Designing a minibinder for an AraC effector-binding domain

The target is an AraC effector-binding domain-containing protein from Bacilli, possibly one domain of a larger chain.

Target sequence: MLLKDVEKVHKQKMKFIGFSTKASLNEDIQFNIVKNLREQILTQLPLIKNRLNDSIFLIQVYEEEEWTPDTPYTHMVAVEVKDFSVVPNAMITHTIPNGEFLVFKHRGPEENIDSTYIAMNEWLEENNYVAPRLFDIEQWEDLTAMNNHDHIIKIYIPL

The starting design is a 63-residue minibinder with three helices: PPTIMDAAKYNIEQLREMLATGDKDKERIDTIVFILRKALSILGDLAPPEQHRQGDEVIRRVQ

This is the structural model for those sequences.
């Protein structure tokens, strides 16, 4: 997987509402944790009137310094909103402060994203971005195209 | 965070360690094998189109 067009961007404060679960990577492989969270938010989309865009986001928050595939971390599937004036009772909020990000693009079917993460991690190391990140974000612009070779997923790595 | 590849490597090492120590926890072995099969299936879908095998790979991707 060849990485192209890695960008550095400034993002203003981002506000998200959605659903989250703390689970390990092994549990996600075993139980489809992220896929189930995605289905959960899709059923609730009509309740959300203040979305800023049509994207759905995966936010992964890492709390442990030592990480293994059995180490739990937070998976949140969410939509970006203007404010928290209307938050459906079952949903939670998450705010990411303004900051700088590297943006990587995955091109192709969703199931192939592991190769993009491998290439991204190598790129980060080669370019001296070696500090452990506290979170990362995937932006899914069109869920109907997730199995398509033309599909793009943006991956945001905080600086 | 680790990748699906890292998860596969980790789960293989867990099985090797269980065999070396004589750990016969069947439920744990079955869980690790299940996770490995799913992880390897996901990684196998990275094969280039020109290496496409008639039938098998197309059927798996439709699922």
């Amino acid at each position: 997987m060849l990485l192209k067009d890695v960008e550095k961007v400034h993002k203003q404060k981002m506000k998200f509402i959605g659903f989250s679960t703390k689970a390990s990577l092994n549990e996600d492989i075993q139980f489809n944790i992220v896929k189930n969270l995605r289905e959960q938010i899709l059923t609730q989309l009509p309740l959300i009137k203040n979305r800023l865009n049509d994207s759905i986001f995966l936010i992964q928050v890492y709390e442990e310094e030592e990480w293994t595939p059995d180490t739990p971390y937070t998976h949140m599937v969410a939509v970006e909103v203007k404010d928290f004036s209307v938050v459906p009772n079952a949903m939670i909020t998450h705010t990411i402060p303004n900051g700088e990000f590297l943006v990587f693009k995955h091109r192709g079917p969703e199931e192939n994203i592991d190769s993009t993460y491998i290439a991204m991690n190598e790129w980060l190391e080669e370019n001296n971005y070696v500090a452990p990140r506290l979170f990362d974000i995937e932006q899914w612009e069109d869920l109907t195209a997730m199995n398509n070779h033309d599909h793009i997923i943006k991956i945001y790595i905080p600086l | 965070p680790p990748t699906i590849m890292d998860a596969a490597k980790y789960n293989i090492e867990q099985l090797r360690e269980m065999l070396a120590t004589g750990d016969k926890d069947k439920e744990r072995i079955d869980t690790i094998v299940f996770i490995l099969r799913k992880a390897l299936s996901i990684l196998g879908d990275l094969a280039p189109p020109e290496q496409h095998r008639q039938g098998d790979e197309v059927i798996r991707r439709v699922q």

The site on the target is mostly helices and loops. It includes nonpolar and aromatic residues (Leu25, Ile29, Tyr62, Trp67, Pro69, Ile118), polar ones (Asn26, Gln30, Asn32, Thr68, Ser115) and charged ones (Asp70, Asp114, Arg133). All structures and binding effects here are computed estimates, untested by experiment. Each mutant is made from and compared with the working design, the best one so far.

1. Problem: What happens when binder Tyr10, in the first helix, changes to His? Solution: The mutant scores below the working design. Tyrosine rests against target Thr68, Pro69 and Asp70 and hydrogen-bonds to Asp70. Histidine keeps that bond but loses Thr68, suggesting that the smaller ring covers this loop less well.

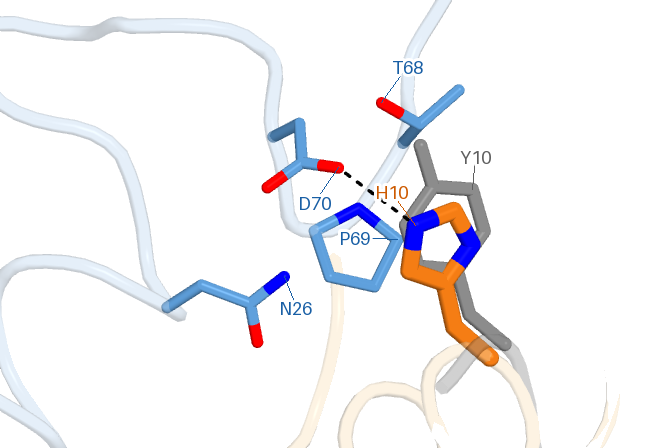
Tyr10 to His, with the old side chain gray, the new one orange, and target Asn26, Thr68, Pro69 and Asp70 blue. Here and below, any dashes link polar atoms that lie close in one sampled model; some don't hold up in repeat predictions, and the text doesn't count them.

2. Problem: How does binder Tyr10 to Phe compare? Solution: It ranks lower, so Tyr10 stays. Without the hydroxyl, the ring still meets target Pro69 and Asp70 but loses the hydrogen bond and the Thr68 contact. Histidine also misses Thr68, so tyrosine's full reach probably matters.

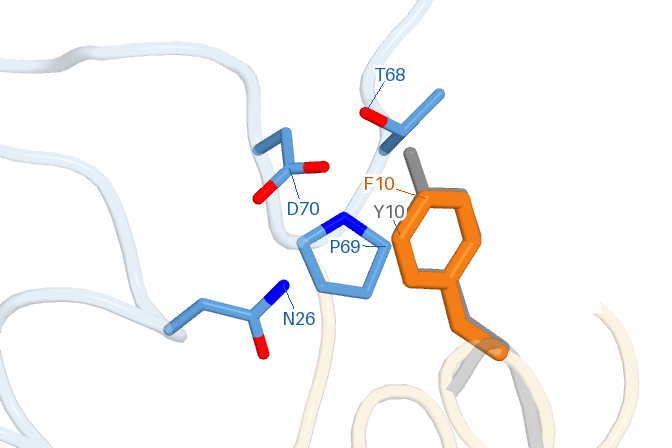
Tyr10 to Phe beside target Thr68, Pro69 and Asp70.

3. Problem: What follows from combining binder Pro1 to Tyr with Ala7 to Thr? Solution: The predicted effect is strongly negative. Pro1 lies against target Tyr62, Trp67 and Arg133, and Ala7 against Leu25 and Pro69. The mutant cannot be placed reliably on the target. Either larger side chain might crowd the interface, but their effects cannot be separated.

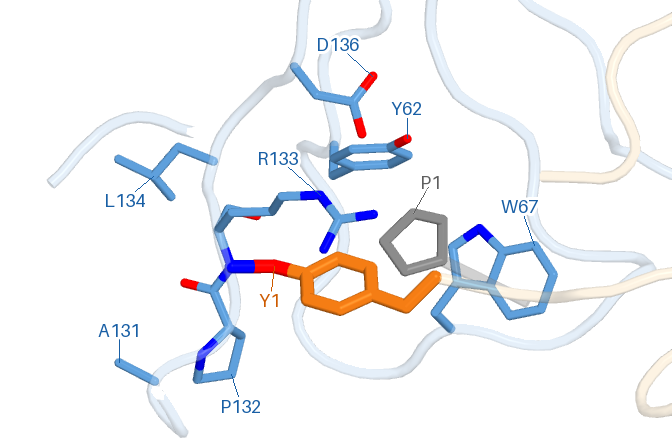
Pro1 to Tyr among target residues including Tyr62, Trp67 and Arg133.

4. Problem: What does binder Lys38 to Phe do in the second helix? Solution: This mutant is expected to be a much weaker binder. Lysine leans on target Ile29 and hydrogen-bonds to its backbone and to Asn32. With phenylalanine, the binding arrangement becomes uncertain. A rigid, nonpolar ring probably suits this polar spot poorly.

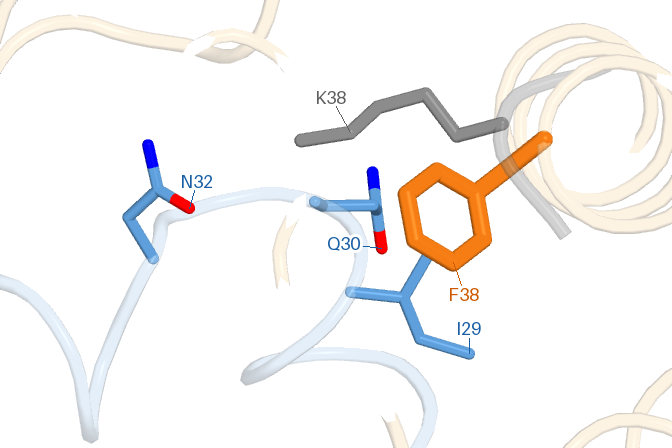
Lys38 to Phe near target Ile29, Gln30 and Asn32.

5. Problem: How does binder Phe34 to Val, one turn earlier, fare? Solution: It ranks about level, and Phe34 stays. The ring sits against target Gln30, which valine only grazes. Binder Lys38 also loses its hydrogen bonds to target Ile29 and Asn32, so neither these bonds nor the ring contact appears essential.

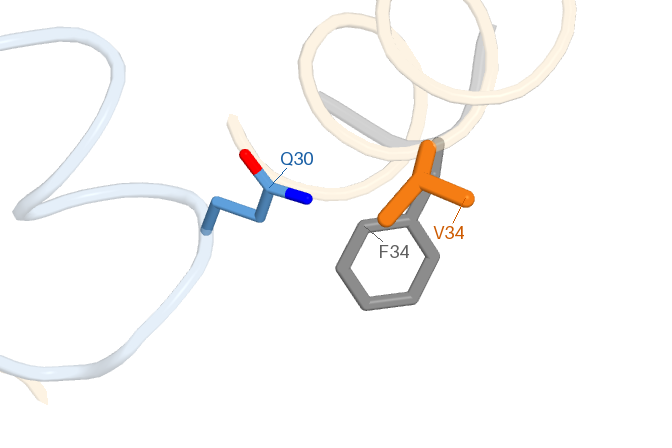
Phe34 to Val beside target Gln30.

6. Problem: What is the effect of binder Lys38 to Arg? Solution: The predicted effect is roughly neutral, and Lys38 stays. Arginine gives up the packing against target Ile29 but hydrogen-bonds to Asn32 and the backbones of Ile29 and Gln30. Set beside phenylalanine, this suggests a preference for a long, flexible, positive side chain.

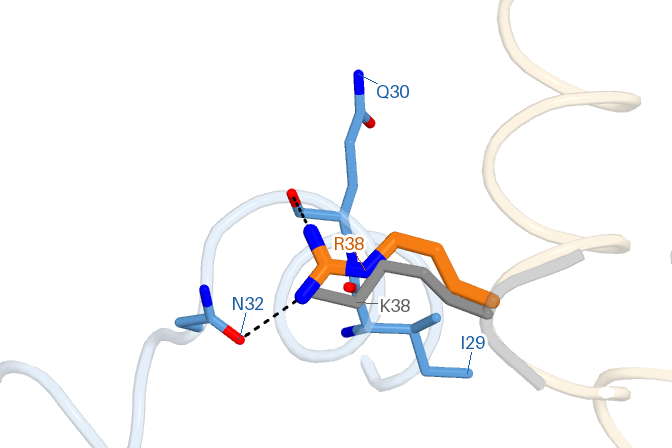
Lys38 to Arg near target Ile29, Gln30 and Asn32.

7. Problem: What happens with binder Met5 to Lys, early in the first helix? Solution: The mutant scores above the working design and replaces it. The backbone hydrogen bond to target Asp114 persists and lysine adds contact with Ile118, while binder Leu46 loses touch with target Asn112. Lysine plausibly suits this mixed surface by laying its carbon chain against Ile118 and bringing a positive charge near Asp114.

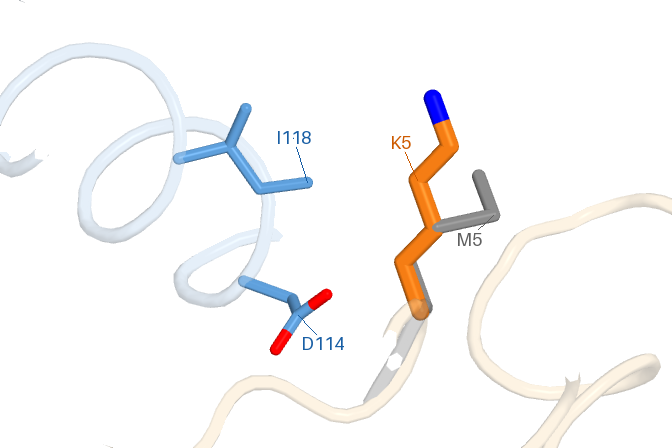
Met5 to Lys beside target Asp114 and Ile118.

8. Problem: How do binder Lys5 to Ile and Leu43 to Arg fare together? Solution: The pair ranks far lower. Isoleucine still meets target Ile118, but the backbone bond to Asp114 disappears. Leu43, in the second helix, rests against target Asp114, whereas arginine finds no lasting partner, and the binder shifts. Neither substitution can be blamed alone.

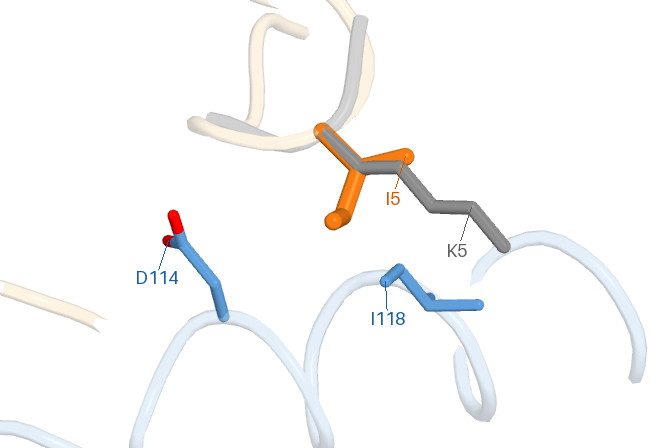
Lys5 to Ile beside target Asp114 and Ile118.

9. Problem: What does binder Asp6 to Glu do in the first helix? Solution: Predicted affinity is about unchanged, and Asp6 stays. Both side chains only brush target Pro69, so extra length with the same charge seems to offer little.

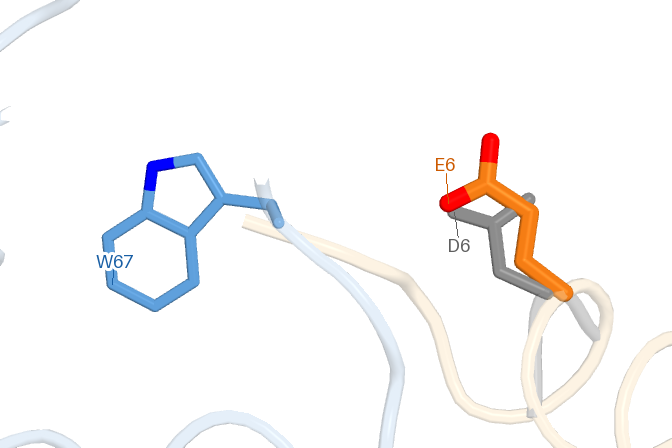
Asp6 to Glu, shown with target Trp67.

10. Problem: What follows from binder Lys5 to Leu? Solution: This substitution is expected to reduce affinity greatly. Leucine keeps the backbone bond to target Asp114 and the contact with Ile118, so the contacts do not explain the drop. One possibility is that Asp114 favors lysine's positive charge, which methionine, isoleucine and leucine all lack.

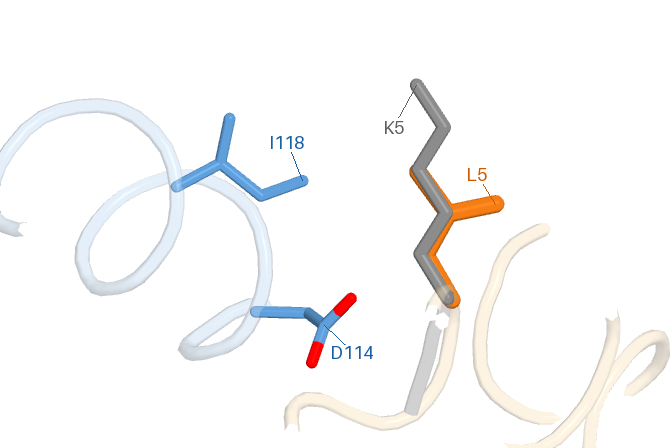
Lys5 to Leu beside target Asp114 and Ile118.

11. Problem: How does binder Asn11 to His, in the first helix, compare? Solution: It scores far below the working design. Asparagine hydrogen-bonds to target Asn26, while the mutant has no dependable placement. The bulkier ring may not fit where the small amide makes its bond.

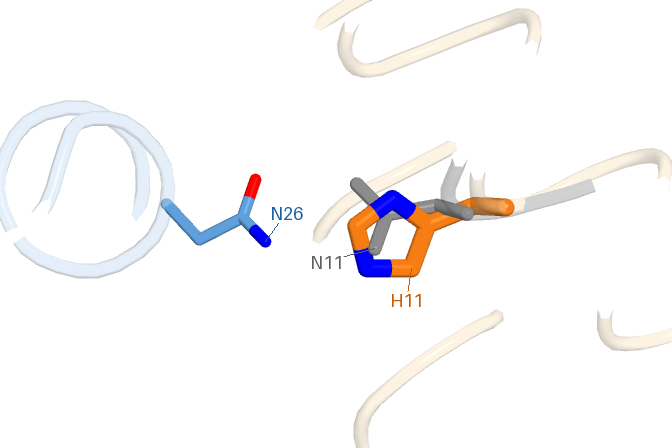
Asn11 to His beside target Asn26.

12. Problem: What is the effect of binder Leu43 to Phe? Solution: The predicted effect is strongly negative. Leucine lies against target Asp114, but with phenylalanine the modeled complex is unreliable. The ring may be too large for the space.

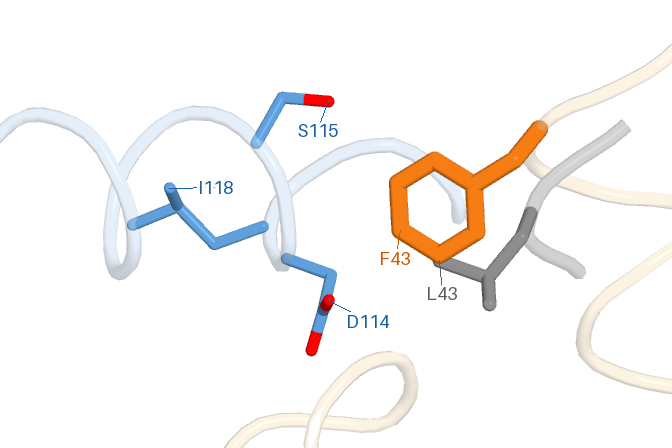
Leu43 to Phe near target Asp114, Ser115 and Ile118.

13. Problem: What happens with binder Leu43 to Ala? Solution: The mutant ranks far lower, and Leu43 stays. Alanine makes no sustained contact with target Asp114, and binder Ile35 loses its contact with target Gln30. Since larger and smaller replacements both fare badly, leucine's size and shape appear to matter.

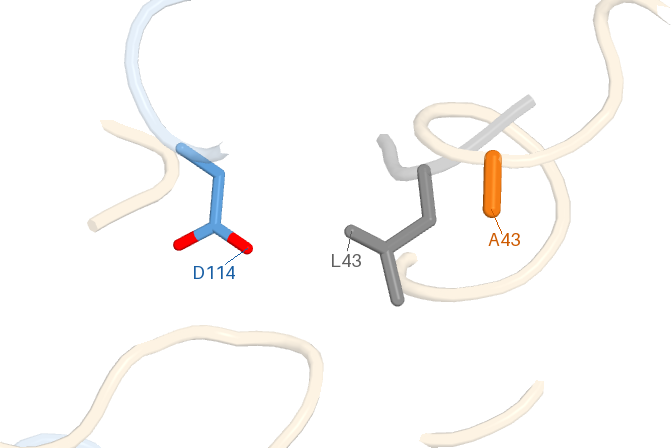
Leu43 to Ala near target Asp114.

14. Problem: What does binder Ala39 to Leu do in the second helix? Solution: The result is expected to be a much weaker binder. Alanine lightly touches target Ile29, and with leucine no clear docking arrangement emerges. That light contact probably does not mean there is room to fill.

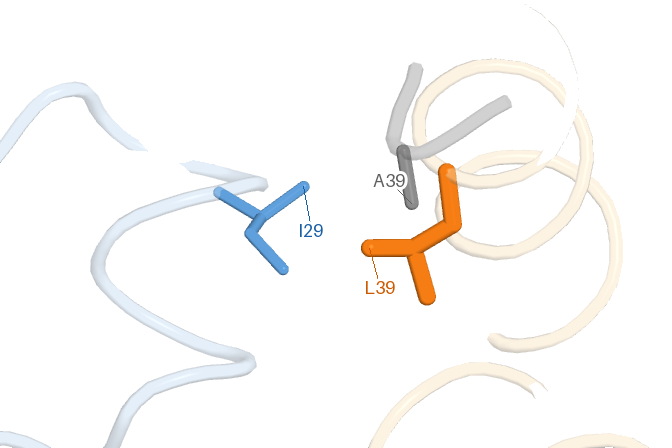
Ala39 to Leu beside target Ile29.

15. Problem: How does binder Pro2 to Leu, in the opening loop, fare? Solution: It is expected to enhance affinity and joins the working design. Proline here touches target Leu25 and Trp67, whereas leucine lies along Trp67, Thr68 and Pro69. Binder Pro1 also gains contact with target Trp67. Fuller coverage of this target loop may explain the gain.

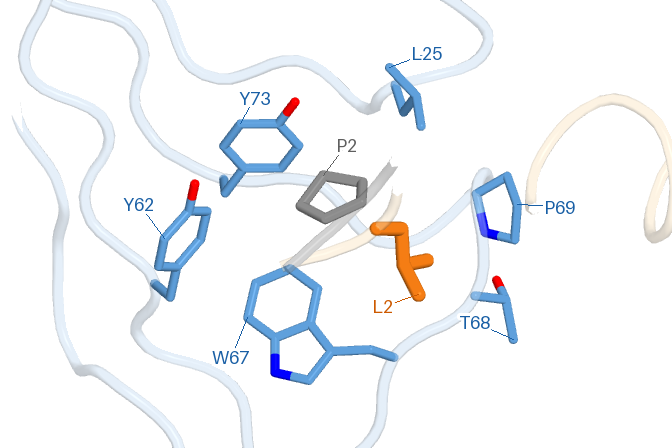
Pro2 to Leu among target residues including Leu25, Trp67, Thr68 and Pro69.

16. Problem: What follows from combining binder Leu2 to Pro with Gly55 to Ala? Solution: The mutant ranks higher, and both substitutions are kept. The binder shifts: the restored Pro2 meets target Leu25 and Pro69, leaving Trp67 and Thr68, and Pro1 trades target Trp67 for Arg133. Position 55, in the third helix, has no persistent target contact before or after. Yet Ala55 is the only difference from mutant 7, so it accounts for the advance over that design. Alanine favors helices more than glycine does and may steady the fold.

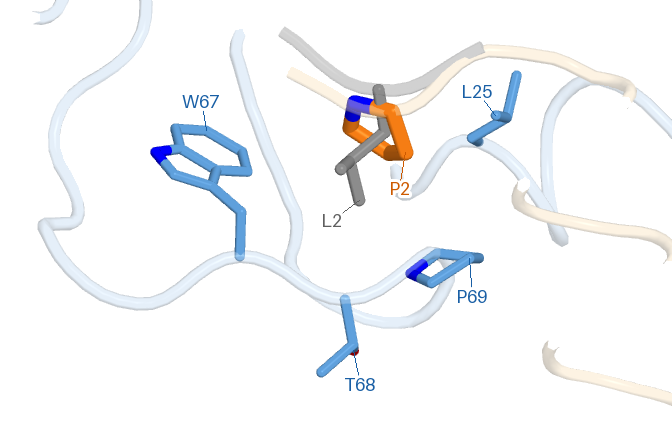
Leu2 to Pro near target Leu25, Trp67, Thr68 and Pro69.

The best design overall is mutant 16, which carries Met5 to Lys and Gly55 to Ala and ranks far higher than the start.

Final sequence: PPTIKDAAKYNIEQLREMLATGDKDKERIDTIVFILRKALSILGDLAPPEQHRQADEVIRRVQ

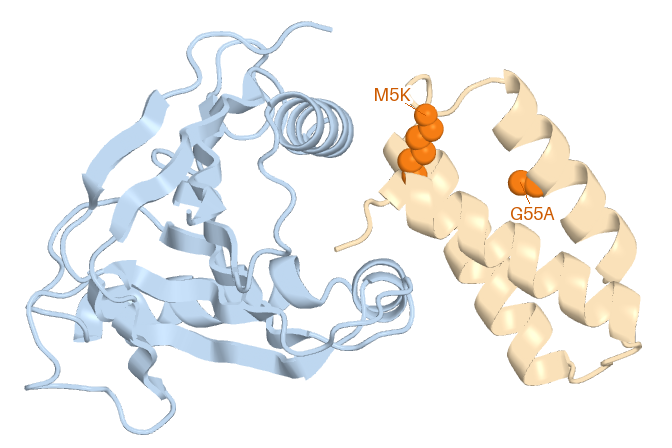
The whole final complex, with the target pale blue, the binder pale orange, and the changed side chains, Lys5 and Ala55, as orange spheres.

The predictions favor a binder that engages this target through its opening loop and first two helices. Binder Ile4 lies against target Ile29 and Asp114, and the backbones of Ile4 and Lys5 hydrogen-bond to Asp114. Position 5 does best with a long, positive side chain, position 10 with tyrosine's ring and hydroxyl against target Thr68 to Asp70, and position 11 with a small amide facing target Asn26. Compact Pro1 and Ala7 cover largely nonpolar surface, and position 2 accepts proline or leucine.

In the binder's second helix, Ile35 covers target Asn26, Ile29 and Gln30, though it is never varied. The predictions favor lysine or arginine at 38, a small residue at 39 and leucine at 43, while 34 tolerates valine. Away from the interface, they prefer alanine to glycine at 55. They argue against leucine at 5 or 39, shorter aromatics at 10, histidine at 11, phenylalanine at 38 or 43, alanine at 43, and enlarging positions 1 and 7 together.